The target was an anti-sigma factor antagonist from Aliidiomarina.

Target sequence: MSLTTEYANEGKQFIIHVSGRFDFSRVQEFRKSYDGMKESVRQVVIDFRKTEYIDSSGLGMLLNMRKSLGVDGRSYYLINCTASVRKVLDISRFDKLFVID

Starting binder sequence: EKFKEILKEFEEMLENATENGFKEVFKKIEKFLKRMGDSELWKKFKNFKKFVEDFIDNDDDGSEEVYIIMLLFLKELFDKLEEKE

Predicted complex (target, then binder):
Amino acid sequence: MSLTTEYANEGKQFIIHVSGRFDFSRVQEFRKSYDGMKESVRQVVIDFRKTEYIDSSGLGMLLNMRKSLGVDGRSYYLINCTASVRKVLDISRFDKLFVID
Amino acid sequence: EKFKEILKEFEEMLENATENGFKEVFKKIEKFLKRMGDSELWKKFKNFKKFVEDFIDNDDDGSEEVYIIMLLFLKELFDKLEEKE
Repeated sequence: MSLTTEYANEGKQFIIHVSGRFDFSRVQEFRKSYDGMKESVRQVVIDFRKTEYIDSSGLGMLLNMRKSLGVDGRSYYLINCTASVRKVLDISRFDKLFVID
Repeated sequence: EKFKEILKEFEEMLENATENGFKEVFKKIEKFLKRMGDSELWKKFKNFKKFVEDFIDNDDDGSEEVYIIMLLFLKELFDKLEEKE
């Protein structure tokens, strides 16, 4: 469908793969994607390779996730951004809060 | 109409890569929205602001990113309203 998750790096990395639109229609699905994430995770990664669209709601969902999972001992990464997604992240100055690759 | 003019100011700031001043633009729109009171737009704005409010951390000075996000929300919402006749 549009969201898959996996662990990597011996359980230290949690990856959420997003396809299609990352907007408010995905809020429940995204929120559930990290329910029960192991406490051992040190890197949370959002993979935007197949993401065509992100808006203010999508940005808010990322902020909510970061607040909910905490920043004590964890880093947050946004990777494989398409040009359109990267533009939105740059405009919003998200590089202050996330590592954008 | 005045709301639309303020949103256009915001869009120009984004095109020019302006680094600050978004708080002032946001305050203009917020003041206008408060005067509307019961509008559906005001209610959606307040809900979204509460949604992102924990990130603001009492410090208005360093949070241009949160103001940008809230202004983007309002522009997106306004664009949807214009599509409906």

Every structure described here, and every gain, loss or tie, was estimated by computation rather than measured.

The first trial made three replacements in the binder: F to S at position 48, E to Q at position 65 and L to K at position 72. The variant scored below the starting design, which remained the incumbent. Originally, binder F48 had rested against target S56, binder E65 had formed a salt bridge with target K96, and binder L72 had grazed target S56 and L59. The variant could not be placed reliably on the target, so its contacts were unknown. Removing hydrophobic side chains and a charge pair together may have been too costly.

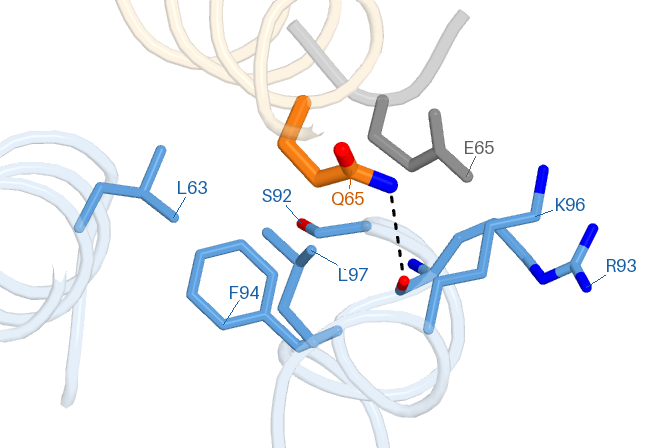
E to Q at binder position 65, with the old side chain gray, the new one orange and target residues, including R93, F94 and K96, blue. In every panel, a dashed line is a polar contact in that particular model; the text goes by what most predictions agree on, which may be fewer bonds.

Trial 2 changed K to R at position 44 and N to F at position 47, and it scored above the incumbent. Neither original residue, both in the binder's third helix, had held a steady contact. Now R44 lay against target F24 and formed a salt bridge with target D55, while F47 met target F24 and V27. Covering this hydrophobic patch and adding a charge pair probably outweighed the contacts lost elsewhere, such as binder L14 with target I91. Both replacements were kept.

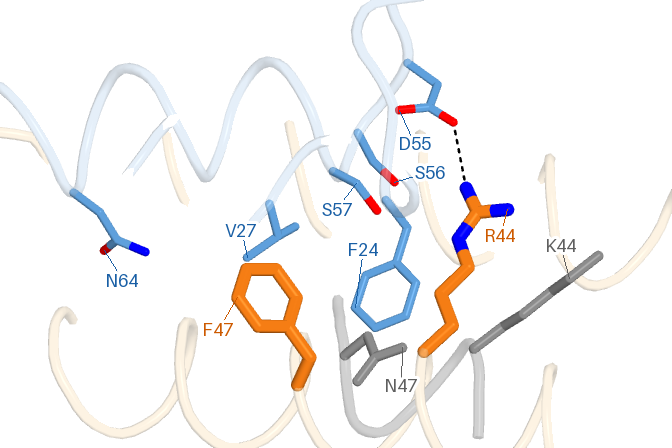
N to F at position 47 and K to R at position 44 near target F24, V27 and D55, with the old binder laid onto the new pose.

In trial 3, K to I at position 4, E to Y at position 40 and E to I at position 65 left the design about level with the incumbent. Binder Y40 reached target F24, whereas the glutamate had had no steady partner. Binder I65 added target R93 to that position's contacts with F94 and L97, and position 4 stayed out of the interface. The added contacts brought no net benefit, and nothing was retained.

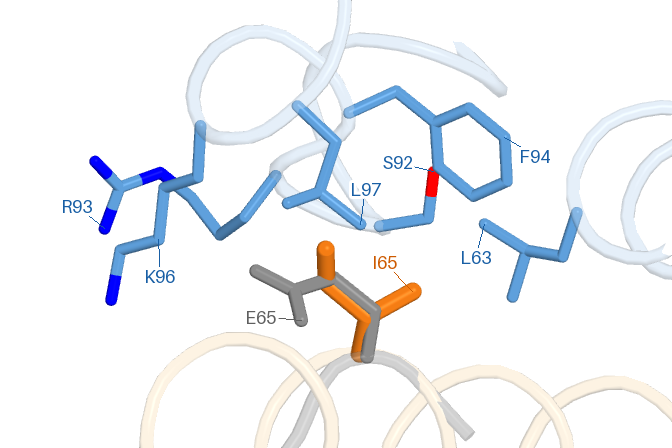
E to I at position 65, with target R93, F94 and L97.

Trial 4 combined E to Y at position 40, K to G at position 50 and L to K at position 71. This design scored far above the incumbent and replaced it. Binder Y40 again met target F24, a reasonable pairing of aromatic rings, while positions 50 and 71 made no steady contact before or after. Elsewhere, binder F48 regained target S56, and binder D54 formed a salt bridge with target K67. The tyrosine may have helped, but it had also been present in the preceding tie, so the accompanying replacements evidently mattered in one trial or both.

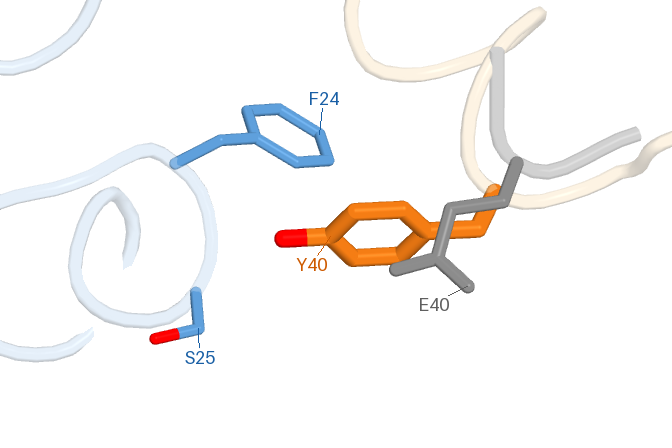
E to Y at position 40, beside target F24 and S25.

Trial 5 introduced K to R at position 43, I to L at position 69 and L to I at position 72, and it scored below the incumbent. Binder position 43 touched target F24 either way. In the fourth helix, L69 kept target L59 and F94 but lost S56, and I72 made only glancing contacts. Binder E65 and I68 also lost target R93 and I91, respectively. Since leucine and isoleucine differ only in branching, this surface may be sensitive to shape as well as hydrophobicity.

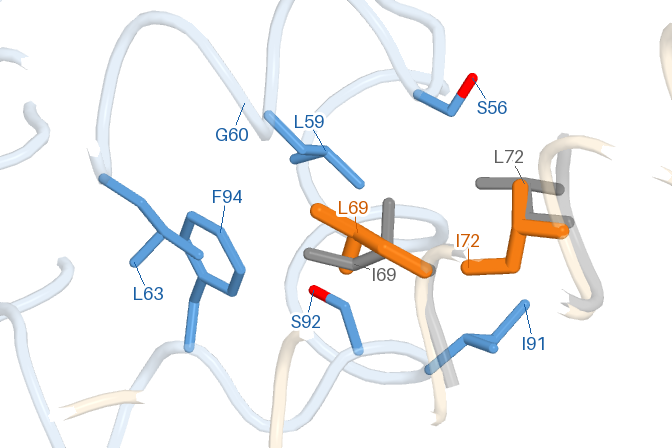
I to L at position 69 and L to I at position 72, with target S56, L59, I91 and F94.

The replacements in trial 6 were F to R at position 55, D to E at position 60 and D to E at position 61. Together they scored below the incumbent. Binder F55 had spanned target L63, N64 and K67, whereas arginine engaged only L63, albeit with a hydrogen bond to its backbone. In the adjoining binder loop, E61 preserved the salt bridge to target R66, but E60 lost the one to K67. Placing a positive side chain near that lysine while lengthening its acidic partner plausibly disturbed the arrangement.

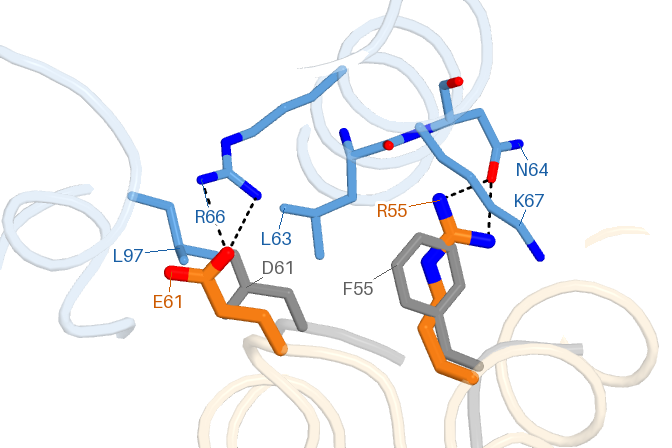
F to R at position 55 and D to E at position 61, with target L63, R66 and K67.

With D to G at position 60 and E to L at position 65, trial 7 scored far below the incumbent. Glycine had no carboxylate to pair with target K67, and binder L65 exchanged target R93 for F94 while keeping L97. The losses spread: binder F55 parted from target N64 and K67, and binder D61 from target R66. A more flexible loop could account for this, although the leucine's share could not be separated.

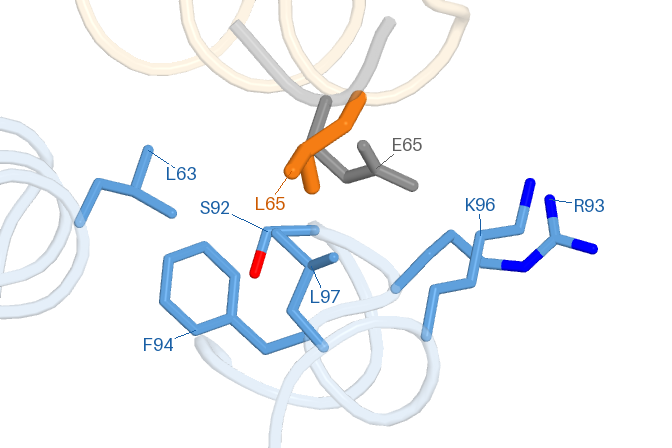
E to L at position 65, with target R93, F94 and L97.

Trial 8 paired K to R at position 43 with E to I at position 65. The pair scored below the incumbent. Binder R43 touched target F24 as lysine had, and I65 added target F94. However, binder D54 lost its salt bridge to target K67, D60 no longer lay against that lysine, and F48 left target S56. A local hydrophobic gain seemed to come at a cost across the wider interface.

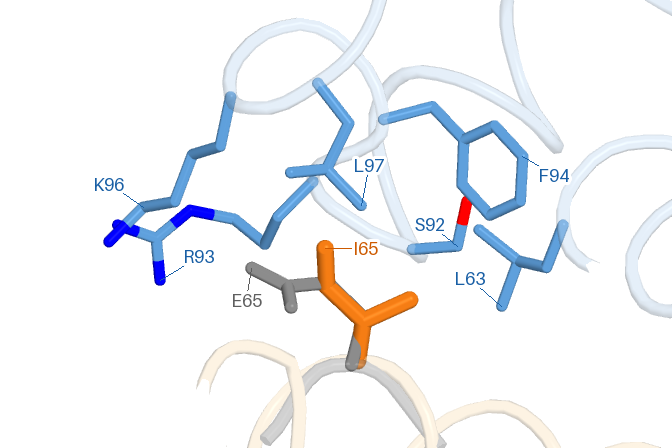
E to I at position 65, near target R93, F94, K96 and L97.

Trial 9 made F to L at position 47, F to L at position 51 and E to D at position 65, and the result scored below the incumbent. Binder L47 held target F24 but fell short of V27 and S57, and the shorter D65 lost target R93. Binder L51 gave up target L63 while spreading over V27, S57, G60, M61 and N64. Those new neighbors apparently did not compensate for the smaller side chains or for the lost salt bridge between binder D54 and target K67.

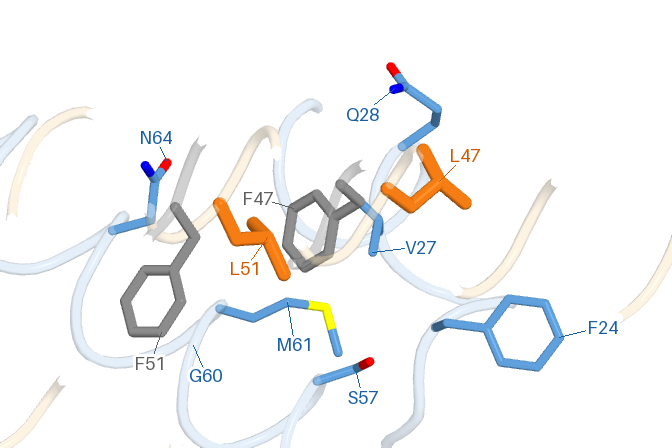
F to L at positions 47 and 51, with target F24, V27, S57, G60 and N64.

In trial 10, the binder received R to K at position 44, E to A at position 65 and F to Y at position 73. It scored below the incumbent. Binder K44 still touched target F24 but made no salt bridge to D55, suggesting that arginine's reach and broad charged group mattered beyond charge alone. Binder A65 met target F94 instead of R93 and L97, and position 73 only brushed target S56 with either ring.

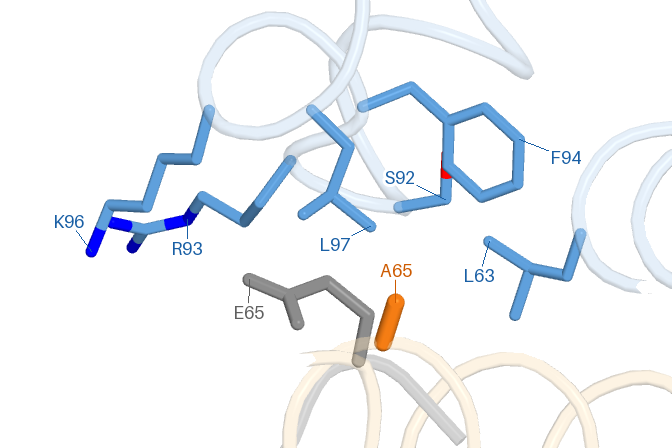
E to A at position 65, with target R93, F94 and L97.

Trial 11 changed E to N at position 1 and K to R at position 43. The variant scored above the incumbent, and both replacements were carried forward. Binder position 1 had no steady contact in either form, and R43 lay against target F24 just as K43 had, so the contacts did not explain the gain. The same arginine had appeared in trials 5 and 8, a reminder that a losing combination need not condemn each of its members.

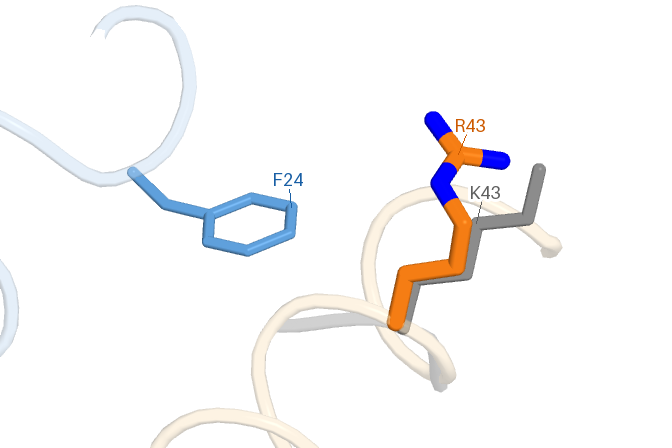
K to R at position 43, beside target F24.

Trial 12 brought together F to L at position 55, I to L at position 69 and E to A at position 83, and scored below the new incumbent. Binder L55 kept target L63 but lost K67. Binder L69 merely grazed target L59, where isoleucine had sat against S56, L59 and F94, and position 83 remained outside the interface. The binder loop also lost its salt bridges to target R66 and K67. Both leucines appeared to fit less well than the residues they replaced.

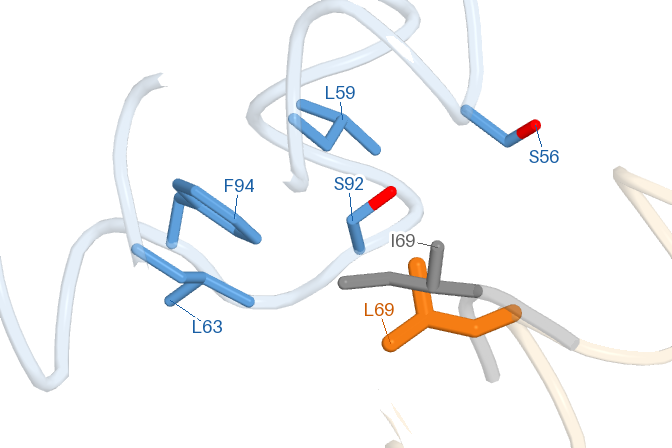
I to L at position 69, with target S56, L59 and F94.

For trial 13, D to E at position 57 accompanied E to I at position 65. The design scored below the incumbent. Neither acid at binder position 57 engaged the target steadily, and I65 again added target F94. Meanwhile, binder I68 lost target R93, and D60 ceased to lie against target K67, losses that may have outweighed the new contact.

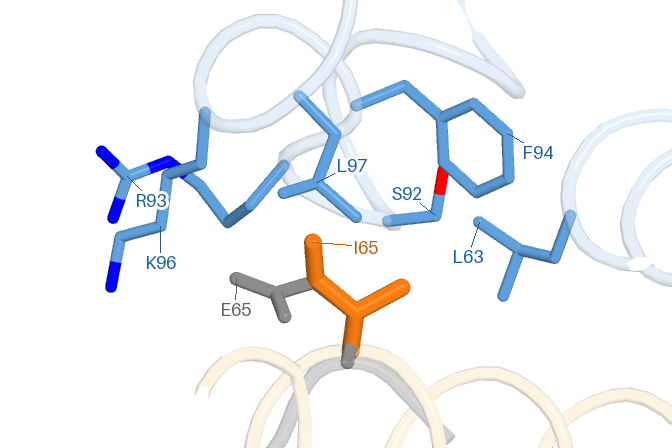
E to I at position 65, among target S92, R93, F94 and L97.

Trial 14 consisted of K to R at position 2, D to E at position 59 and E to I at position 65, and it scored below the incumbent. Binder position 2 stayed clear of the target, E59 gained a salt bridge to target R66, and I65 added target F94 and K96. Yet binder F55 and D60 both let go of target K67. The established hold on that lysine may have been worth more than the new interactions.

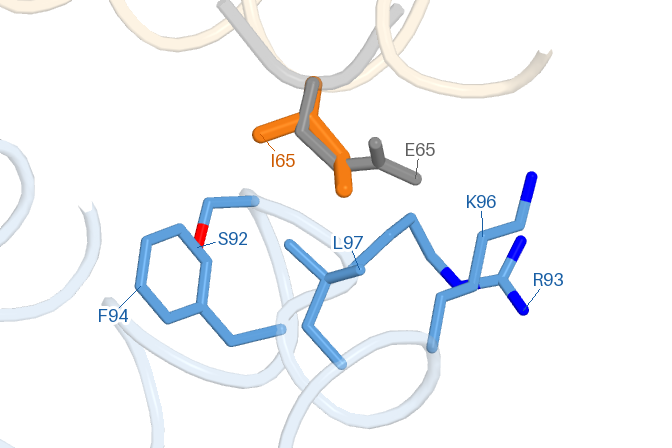
E to I at position 65, with target R93, F94, K96 and L97.

In trial 15, I to G at position 68, I to L at position 69 and E to K at position 82 gave a design that scored below the incumbent. Binder I68 had covered target I91, S92 and R93, and glycine retained none of them. Binder L69 again lacked the contact with target S56, while position 82 had no steady partner. Lost packing was a likely cause, perhaps compounded by glycine's tendency to destabilize helices.

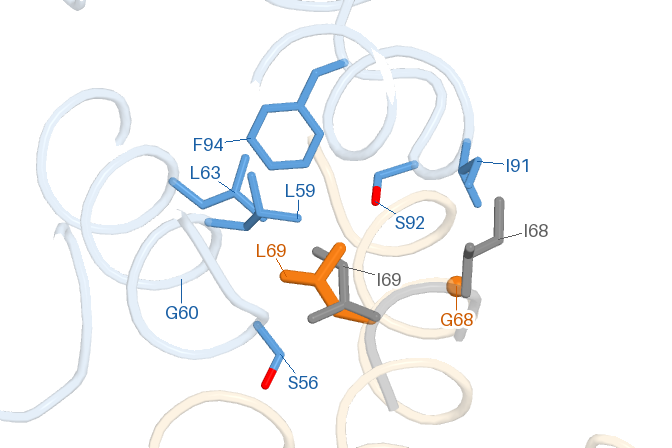
I to G at position 68 and I to L at position 69, with target S56, L59, I91, S92 and F94.

Trial 16 introduced D to L at position 60, G to A at position 62 and E to R at position 76. It scored far below the incumbent, and no dependable model of the complex emerged. Binder E76 had sat close to the like charge of target D55, so arginine might have seemed attractive. But the glutamate had also hydrogen-bonded to target S56, including its backbone, and arginine's side chain is ill suited to accepting such bonds. Leucine also removed an acidic partner of target K67, and alanine may have restricted the binder loop. Any of these could have contributed.

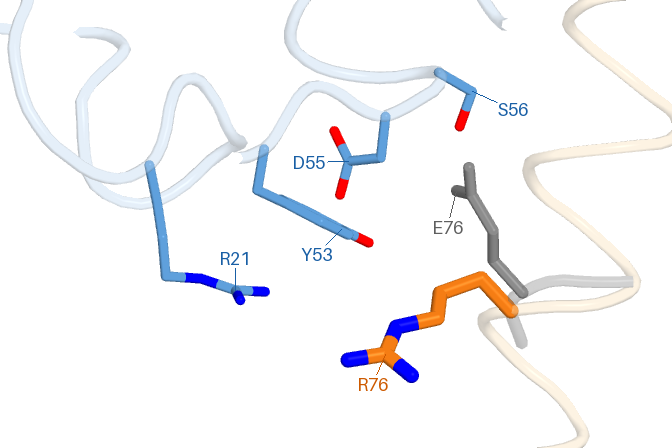
E to R at position 76, with target R21, Y53, D55 and S56.

Trial 17 coupled E to I at position 65 with K to N at position 75, and scored far below the incumbent. Binder I65 added target F94, and position 75 made no steady contact either way. As in trial 8, binder F48 left target S56, while target K67 lost its salt bridge with binder D54 and its packing with D60. The contacts did not show why the drop was larger here.

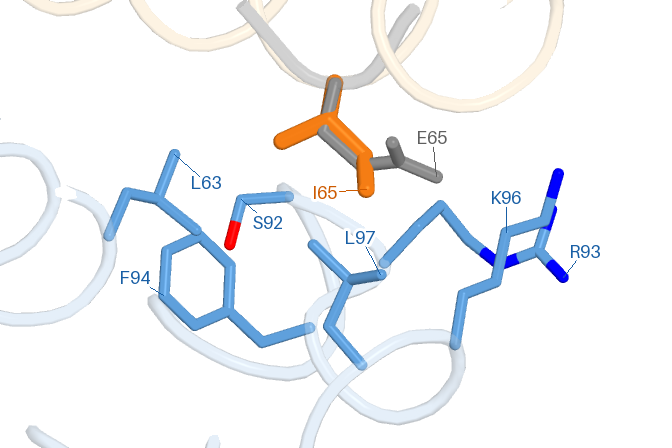
E to I at position 65, near target L63, R93, F94 and L97.

Trial 18 changed F to Q at position 48, D to N at position 54 and N to Q at position 58. These replacements scored far below the incumbent. Each made a hydrogen bond: binder Q48 to target S56, N54 to the backbone of target K67, and Q58 to that same lysine. They came at the expense of aromatic packing and a salt bridge. Because polar groups give up bonds to water when they meet, the exchange probably returned less than it cost.

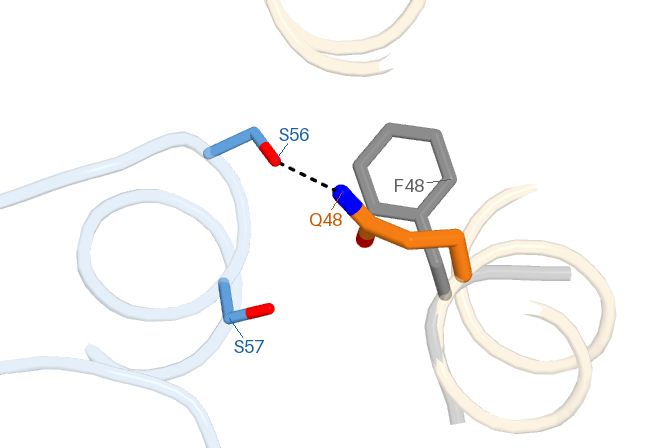
F to Q at position 48, with target S56 and S57.

The best design overall was the incumbent established in trial 11, which scored far above the starting binder and had a confidently predicted interface. It carried E to N at position 1, E to Y at position 40, K to R at positions 43 and 44, N to F at position 47, K to G at position 50 and L to K at position 71.

Final binder sequence: NKFKEILKEFEEMLENATENGFKEVFKKIEKFLKRMGDSYLWRRFKFFKGFVEDFIDNDDDGSEEVYIIMKLFLKELFDKLEEKE

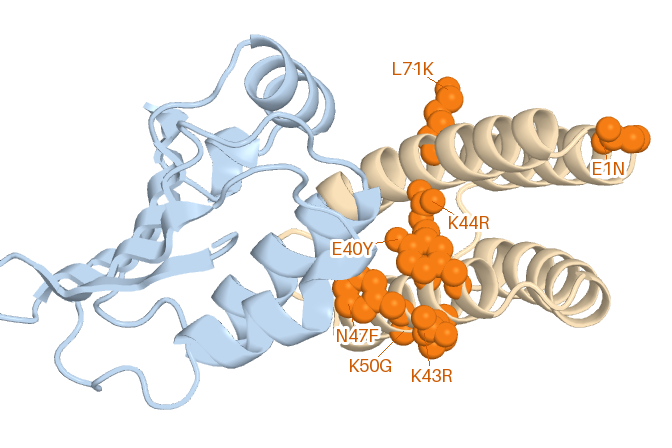
The whole final complex, with the target pale blue, the binder pale orange and side chains that differ from the start as orange spheres.

The predictions favored a binder that engaged this target through its third and fourth helices and the loop between them, although replacements always came in groups, so each positional preference was an inference. Around target F24, they favored aromatic residues at binder positions 40 and 47 and long basic ones at 43 and 44, with R44 also pairing with target D55. Phenylalanines at binder positions 48, 51 and 55 followed the target helix from S56 to K67, and aspartates at 54, 60 and 61 complemented target R66 and K67. On the fourth helix, the preferred residues were isoleucines at 68 and 69 against target L59 and I91 through F94, glutamate at 65 beside target R93 and L97, and glutamate at 76 for hydrogen bonds to target S56.

The predictions disfavored combinations that shrank the interface phenylalanines or made them polar, put leucine at binder position 69, stripped the side chain from 68 or reversed the charge at 76. No variant that replaced binder E65 scored above its incumbent, even with added hydrophobic contact. The most persistent warning was against gaining contacts elsewhere while loosening the modelled hold on target K67.